A binder for this site has to cover a patch of helical leucines, isoleucines and valines while accommodating the charged side chains around its rim. The target is an HTH Mu-type domain-containing protein from Enterobacteriaceae, and the binder is a helical minibinder of 92 residues.

Target sequence: MVADKEWYTASELTGLPGLAGDKSSINRKANREDWMRRQKKGTRGVAFEFHISSFPTETQEALGGYAGNVEGNENNEIDLDALQKIIEAVEILVSQRRRTISANTKAKIIVLIYKSFKKQGVMDNSFINDVIELVA

Starting binder: SEEEKEEKRIIYFYTLIFILASKRYITAEEVNKIKKELEKNGFKKEAEEVKKIHDEYVEKGGRNPSAFKLKLFKLVKNDLKAMEVVVNVLLQ

Computed backbone of the complex, before any changes:
């Protein structure tokens, strides 16, 4: 991620997609869901900032434009670029198995991943590399 | 059948890997749902561990979401039902 800002006050969050328009409602949601928070530096009194990872996905999209930039295919069109990336990643990871996976099983995996990818849209290569080392 | 169980285990194993890889963050709502659904499905110990590993991620200032995701994967990767719980929450 190249976005510099990850910590936000309730005031900064009001009215963003997925969040209420008032600070009281945002603070209640943050408390109810146990949002990750820190005390804001350089202010008097108790002022908190919340970490972007706690926010609803659509709120994260509004703040960073990074996680979930795959909204362009809502009209039943297949996202061919996403599908190609998924097939490539599946082939790389599956090819590291000692035993082969049937074509039917591989197809089921690709379908499930495509459904998830359309909602989320980003590939964490650090996590994939760690998984490869773990299961190797 | 045993063949169907093994196929389902493979499908969920790789689906879980790619779902986690496709998310930079697991949201607060998702973490809470994972804990609740694990408890409902008889995985109380695993639900407690999700809280513990998420608290570690929080203590480190959210600096390494990949490490949290890896620990979550390690926690459930060997139990089909536990993997199903996590996958179903994250697919919502």
């Amino acid at each position: 991620m190249v976005a510099d800002k990850e910590w936000y006050t309730a005031s900064e969050l009001t009215g963003l997609p997925g969040l209420a328009g008032d600070k009281s409602s945002i603070n209640r949601k943050a408390n109810r869901e146990d949002w990750m928070r820190r005390q804001k530096k350089g202010t008097r009194g108790v002022a908190f900032e919340f970490h972007i990872s706690s926010f609803p996905t659509e709120t994260q999209e509004a703040l960073g434009g990074y996680a979930g930039n795959v909204e362009g295919n809502e009209n039943n069109e297949i996202d061919l670029d996403a599908l190609q990336k998924i097939i490539e990643a599946v082939e790389i990871l599956v090819s590291q198995r000692r035993r082969t996976i049937s074509a039917n099983t591989k197809a089921k995996i690709i379908v499930l991943i495509y459904k998830s990818f359309k909602k989320q849209g980003v590939m964490d290569n650090s996590f994939i590399n760690d998984v490869i080392e773990l299961v190797a | 059948s045993e063949e169907e169980k093994e196929e389902k285990r493979i499908i969920y194993f790789y689906t879980l890997i790619f779902i986690l890889a496709s998310k930079r963050y697991i949201t607060a709502e998702e973490v809470n749902k994972i804990k609740k659904e694990l408890e409902k499905n008889g995985f109380k110990k695993e639900a407690e561990e999700v809280k513990k590993i998420h608290d570690e991620y929080v203590e480190k200032g959210g600096r390494n979401p990949s490490a949290f995701k890896l620990k979550l994967f390690k926690l459930v990767k060997n139990d089909l039902k536990a993997m199903e719980v996590v996958v179903n929450v994250l697919l919502q």

Nothing here is measured at the bench: every structure is computed, and each effect is judged from the predicted interface.

Initially, binder helix 1 lies along the target's hydrophobic patch, helix 4 meets its C-terminal end, and the region around binder Y25 reaches target H51 to F55. Each step modifies the baseline, the best design so far.

## Step 1: I11R/K23G/Y57Q

I11R/K23G/Y57Q ranks worse than the starting design. Binder I11 rests against target K108 and I109, so arginine may bring unwelcome positive charge there. Binder Y57 hydrogen-bonds to target S53, while K23 only grazes the target. The variant cannot be placed reliably, leaving its contacts unknown.

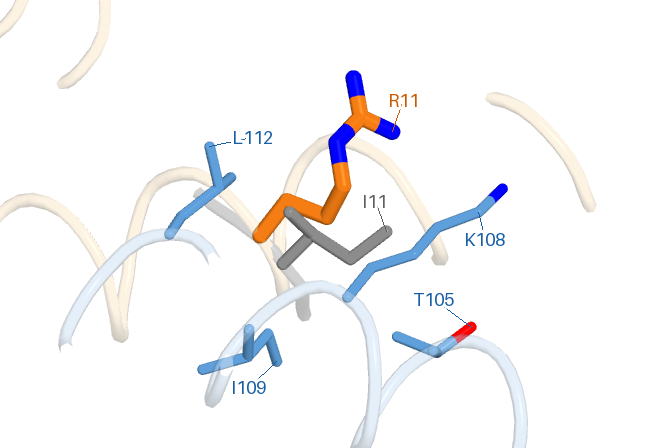
I11R near target T105, K108, I109 and L112, with the old side chain gray, the new one orange and target residues blue. Here and below, any dashes link polar atoms that lie close in one sampled model; the discussion ignores those that don't recur across predictions.

## Step 2: Y14S/T15M/A28Y

Y14S/T15M/A28Y is a predicted loss. Binder Y14 spans target L93, V94, I101 and I109 and hydrogen-bonds to R97, a surface that serine is probably too small to cover. The other substitutions add bulk where the binder meets target L112 and S54. No dependable structure emerges to distinguish these effects.

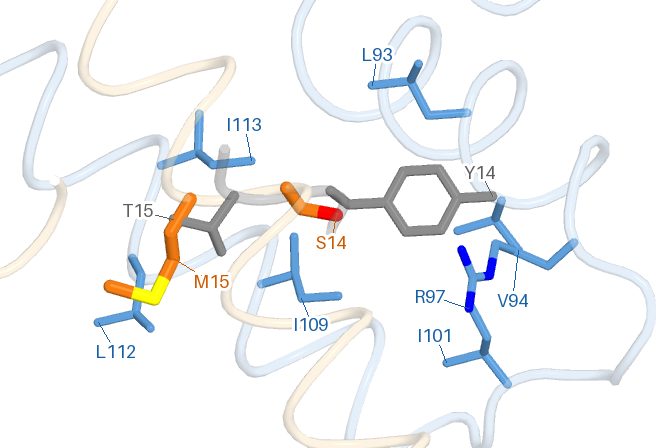
Y14S and T15M among target L93, V94, R97, I109 and L112.

## Step 3: F13W/F18W/L90K

F13W/F18W/L90K is predicted to bind far worse. Binder F18 sits among target A89, V90, L93 and I113, where tryptophan may be too large. Binder F13 and L90 have little or no target contact to lose, and the variant's placement is uncertain.

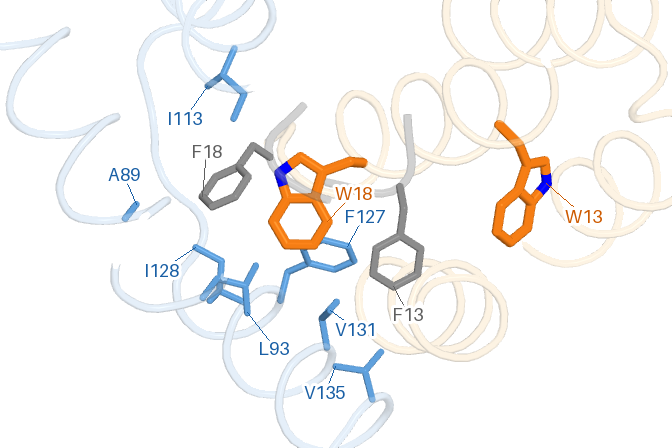
F18W and F13W, overlaid on the earlier pose, with target A89, L93, I113 and V135.

## Step 4: F18L/K44T/L70K

F18L/K44T/L70K gives a large predicted gain and becomes the baseline. The smaller L18 in helix 1 keeps contact with target L93 and I113. In helix 4, L70 lies against target F127, D130 and V131, whereas K70 hydrogen-bonds to the backbone of target E133 and A136 and leans on L134. Lysine plausibly suits this helix end, offering an amine to exposed oxygens and a hydrocarbon stem to the leucine.

Binder position 44 stays out of the interface, and binder E6 gains a salt bridge to target R99. The gain cannot be assigned to one substitution.

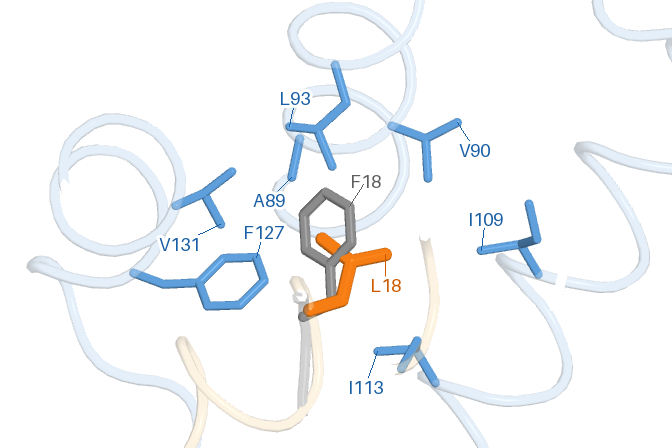
F18L beside target A89, V90, L93 and I113.

## Step 5: L18F/I19V/K70L

L18F/I19V/K70L ranks far worse. It reverses both interface substitutions of step 4. Binder L70 returns to target F127, D130 and V131, giving up the backbone hydrogen bonds, and F18 reaches target M123 and I128. Binder V19 loses a marginal contact, and the bridge to target R99 disappears. This suggests that L18, K70 or both matter.

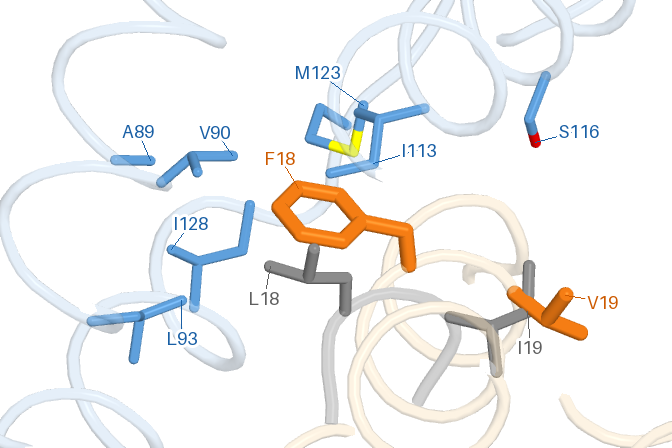
L18F and I19V with target L93, I113, S116, M123 and I128.

## Step 6: E6V/I11R/N32A/K70N

E6V/I11R/N32A/K70N is predicted to destabilize the complex severely. With no trustworthy pose, the reasons are inferred. Valine cannot form the bridge to target R99, arginine again approaches target K108, and alanine cannot replace N32's hydrogen bond to the target E33 backbone. Asparagine may fall short of K70's partners.

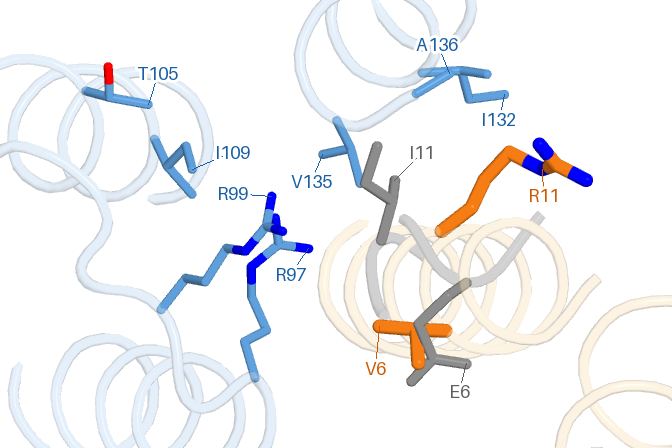
I11R and E6V with target R97, R99, T105 and I109.

## Step 7: I26V/K69Q/K70N/L91Y

A large predicted loss follows I26V/K69Q/K70N/L91Y. Binder I26 and K69 only brush the target, so likelier causes are the shortening of K70 or the replacement of L91, which contacts target L112, with a larger, more polar ring. The new geometry is unresolved.

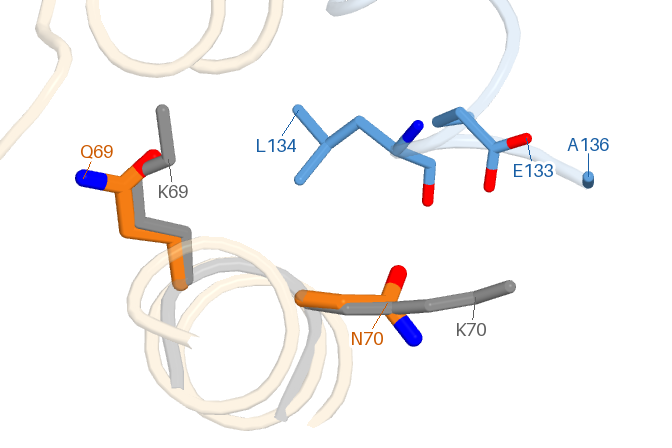
K70N and K69Q, overlaid on the earlier pose, beside target E133, L134 and A136.

## Step 8: L20Q/Y25F/K70L

L20Q/Y25F/K70L is predicted to be highly damaging. Binder L20 and K70 both touch target L134; the first turns polar and the second loses its amine. Binder Y25, against target H51, I52, S53 and Q60, loses its hydroxyl. The modelled complex is too uncertain to show what survives.

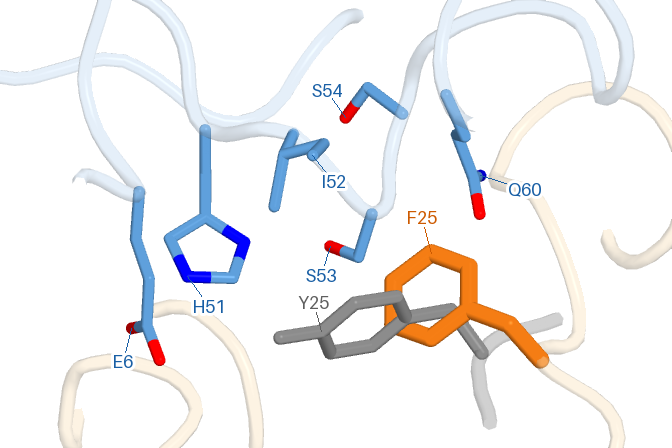
Y25F, overlaid on the earlier pose, with target H51, I52, S53 and Q60.

## Step 9: E7R/I10F/K70R/L91F

With E7R/I10F/K70R/L91F, the design ranks far worse. Binder E7 hydrogen-bonds to target T105 and pairs with K108, so reversing its charge could turn attraction into repulsion. The phenylalanines add bulk beside target I101 and L112. There is no reliable pose to show whether arginine can stand in for K70.

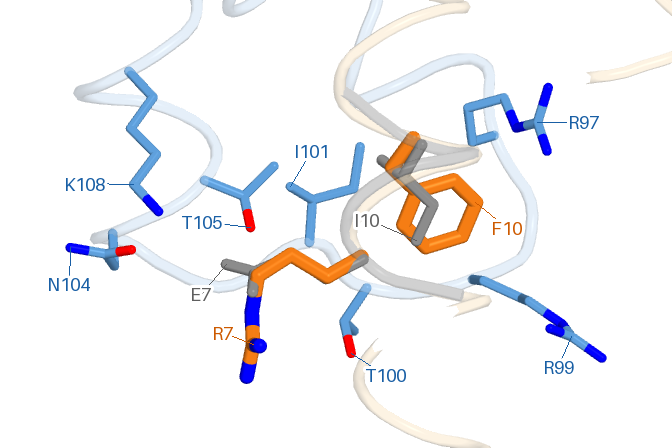
I10F and E7R near target I101, T105 and K108.

## Step 10: Y25L/K69R/F73E/L90F

Y25L/K69R/F73E/L90F is predicted to bind much worse. Binder L25 keeps target I52 and S53 but lets go of H51 and Q60. Binder E73 sets a carboxylate against target L134, probably at a desolvation cost. A new salt bridge from R69 to target D130 does not rescue the combination, and F90 retains a backbone hydrogen bond to target Q120.

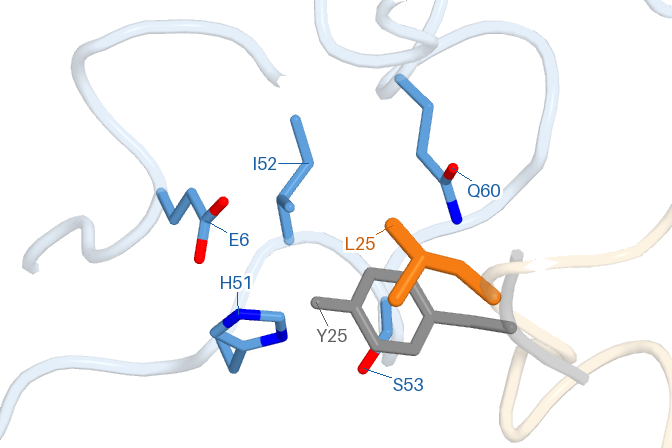
Y25L beside target H51, I52, S53 and Q60.

## Step 11: E7F/Y14W/L18K/G62E

E7F/Y14W/L18K/G62E brings a large predicted loss. The binder shifts: F7 gives up the polar bonds to target T105 and K108, W14 moves to target I86, A89, I113 and F117, and K18 leaves target L93 and I113 to hydrogen-bond with S116. The cost of burying lysine may drive this movement. Binder E62 makes no lasting contact.

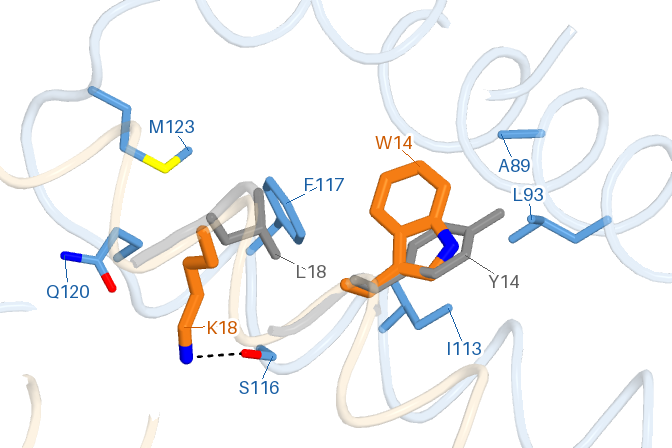
Y14W and L18K near target A89, I113, S116 and F117, with the old binder overlaid on the new pose.

## Step 12: I10R/L20N/K23H

I10R/L20N/K23H ranks far worse. Polar side chains replace the aliphatic ones that meet target I101 and L134, and histidine may not reproduce K23's hydrogen bond to target Q120. Lost hydrophobic cover is a plausible cause, although the variant has no well-defined placement.

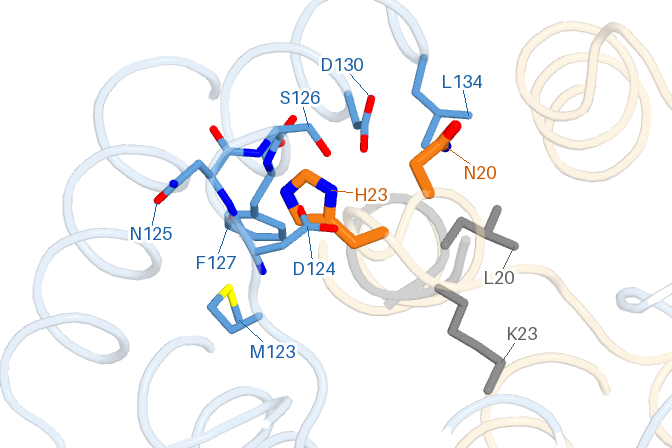
K23H and L20N, overlaid on the earlier pose, with target D124, F127, D130 and L134.

## Step 13: E7Q/Y14I/A28L

E7Q/Y14I/A28L is predicted to destabilize the complex. In a shifted pose, neutral Q7 trades target T105 and K108 for the T100 backbone. Binder I14 holds target L93 and V94 but not R97, I101 or I109. These losses may outweigh L28's new packing against target E33 and W35.

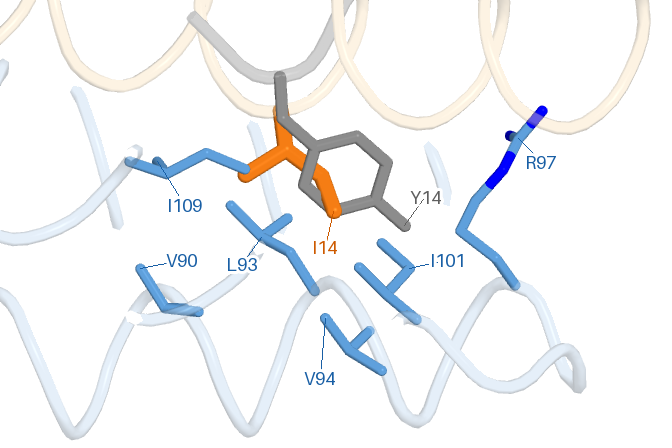
Y14I among target L93, V94, R97, I101 and I109.

## Step 14: A21G/S22M/E29Y/D79N

A21G/S22M/E29Y/D79N is predicted to be advantageous and is carried forward. In helix 1, S22 contacts only target F127, whereas M22 also reaches target S116, F117 and M123. Its flexible, nonpolar chain seems well matched to this largely hydrophobic surface, while G21 retains only glancing contact.

Binder Y29 removes a negative charge near target E33, which may also help, and N79 remains outside the interface. Their separate contributions are unknown.

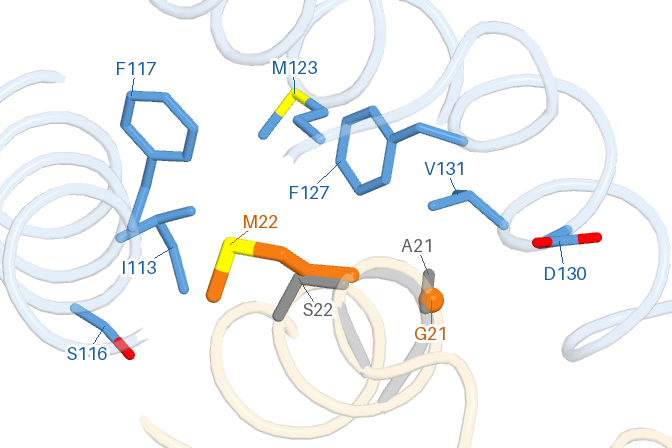
S22M and A21G near target S116, F117, M123 and F127, with the old binder overlaid on the new pose.

## Step 15: L18F/T27S/D55K

Against the new baseline, L18F/T27S/D55K ranks far worse. Binder F18 adds target I86, V90, F127 and V131 to leucine's partners, yet helix 5 loses its contacts with target L112, K119 and Q120. Binder S27 and K55 make little or no contact. As in step 5, the ring may disturb how the rest of the binder sits.

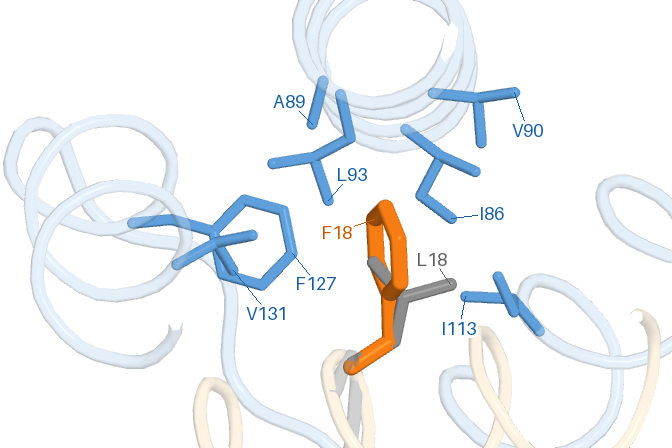
L18F among target A89, L93, I113 and F127, with the old binder overlaid on the new pose.

## Step 16: T27S/E30L/F73Y

T27S/E30L/F73Y is predicted to bind better and becomes the baseline. Local contacts do not explain why: S27 skims target L16 and L63, L30 has no steady partner, and Y73 meets target L134 and V135 as F73 does. The pose shifts, bringing binder Y25 onto target A62 and taking Y14 off target R97. Finding T27S here makes it a less likely cause of the loss in step 15.

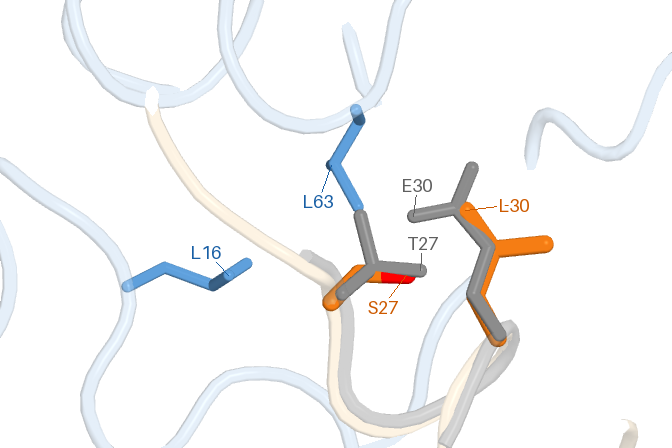
T27S and E30L with target L16 and L63, the old binder overlaid on the new pose.

## The resulting design

The step 16 design is the best overall and ranks far better than the start, with a confidently predicted interface. It carries F18L/A21G/S22M/T27S/E29Y/E30L/K44T/L70K/F73Y/D79N.

Final binder: SEEEKEEKRIIYFYTLILILGMKRYISAYLVNKIKKELEKNGFTKEAEEVKKIHDEYVEKGGRNPSAFKKKLYKLVKNNLKAMEVVVNVLLQ

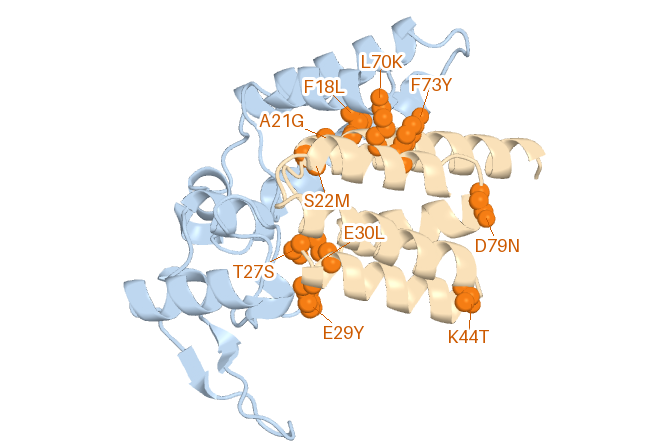
The whole final complex, with the target pale blue, the binder pale orange and side chains that differ from the start as orange spheres.

## What the predictions favor

Because substitutions always come in groups, these preferences are inferences. The predictions favor a hydrophobic face on binder helix 1: aliphatic I10 and I11, Y14 across target L93, V94 and I109, a medium-sized leucine at 18, and methionine at 22 reaching target F117, M123 and F127. At the rim, acidic binder E6 and E7 complement target R99 and K108. At the target's C-terminus, they favor binder K70 for backbone hydrogen bonds, with binder L20 and an aromatic residue at 73 covering target L134.

The designs that rank worse suggest what to avoid in the binder: an aromatic ring or lysine at 18, positive charge at 7, 10 or 11, polar residues at 20, an acid at 73, and replacement of Y14 or K70. Extra contacts at one position are a poor guide when others are lost elsewhere.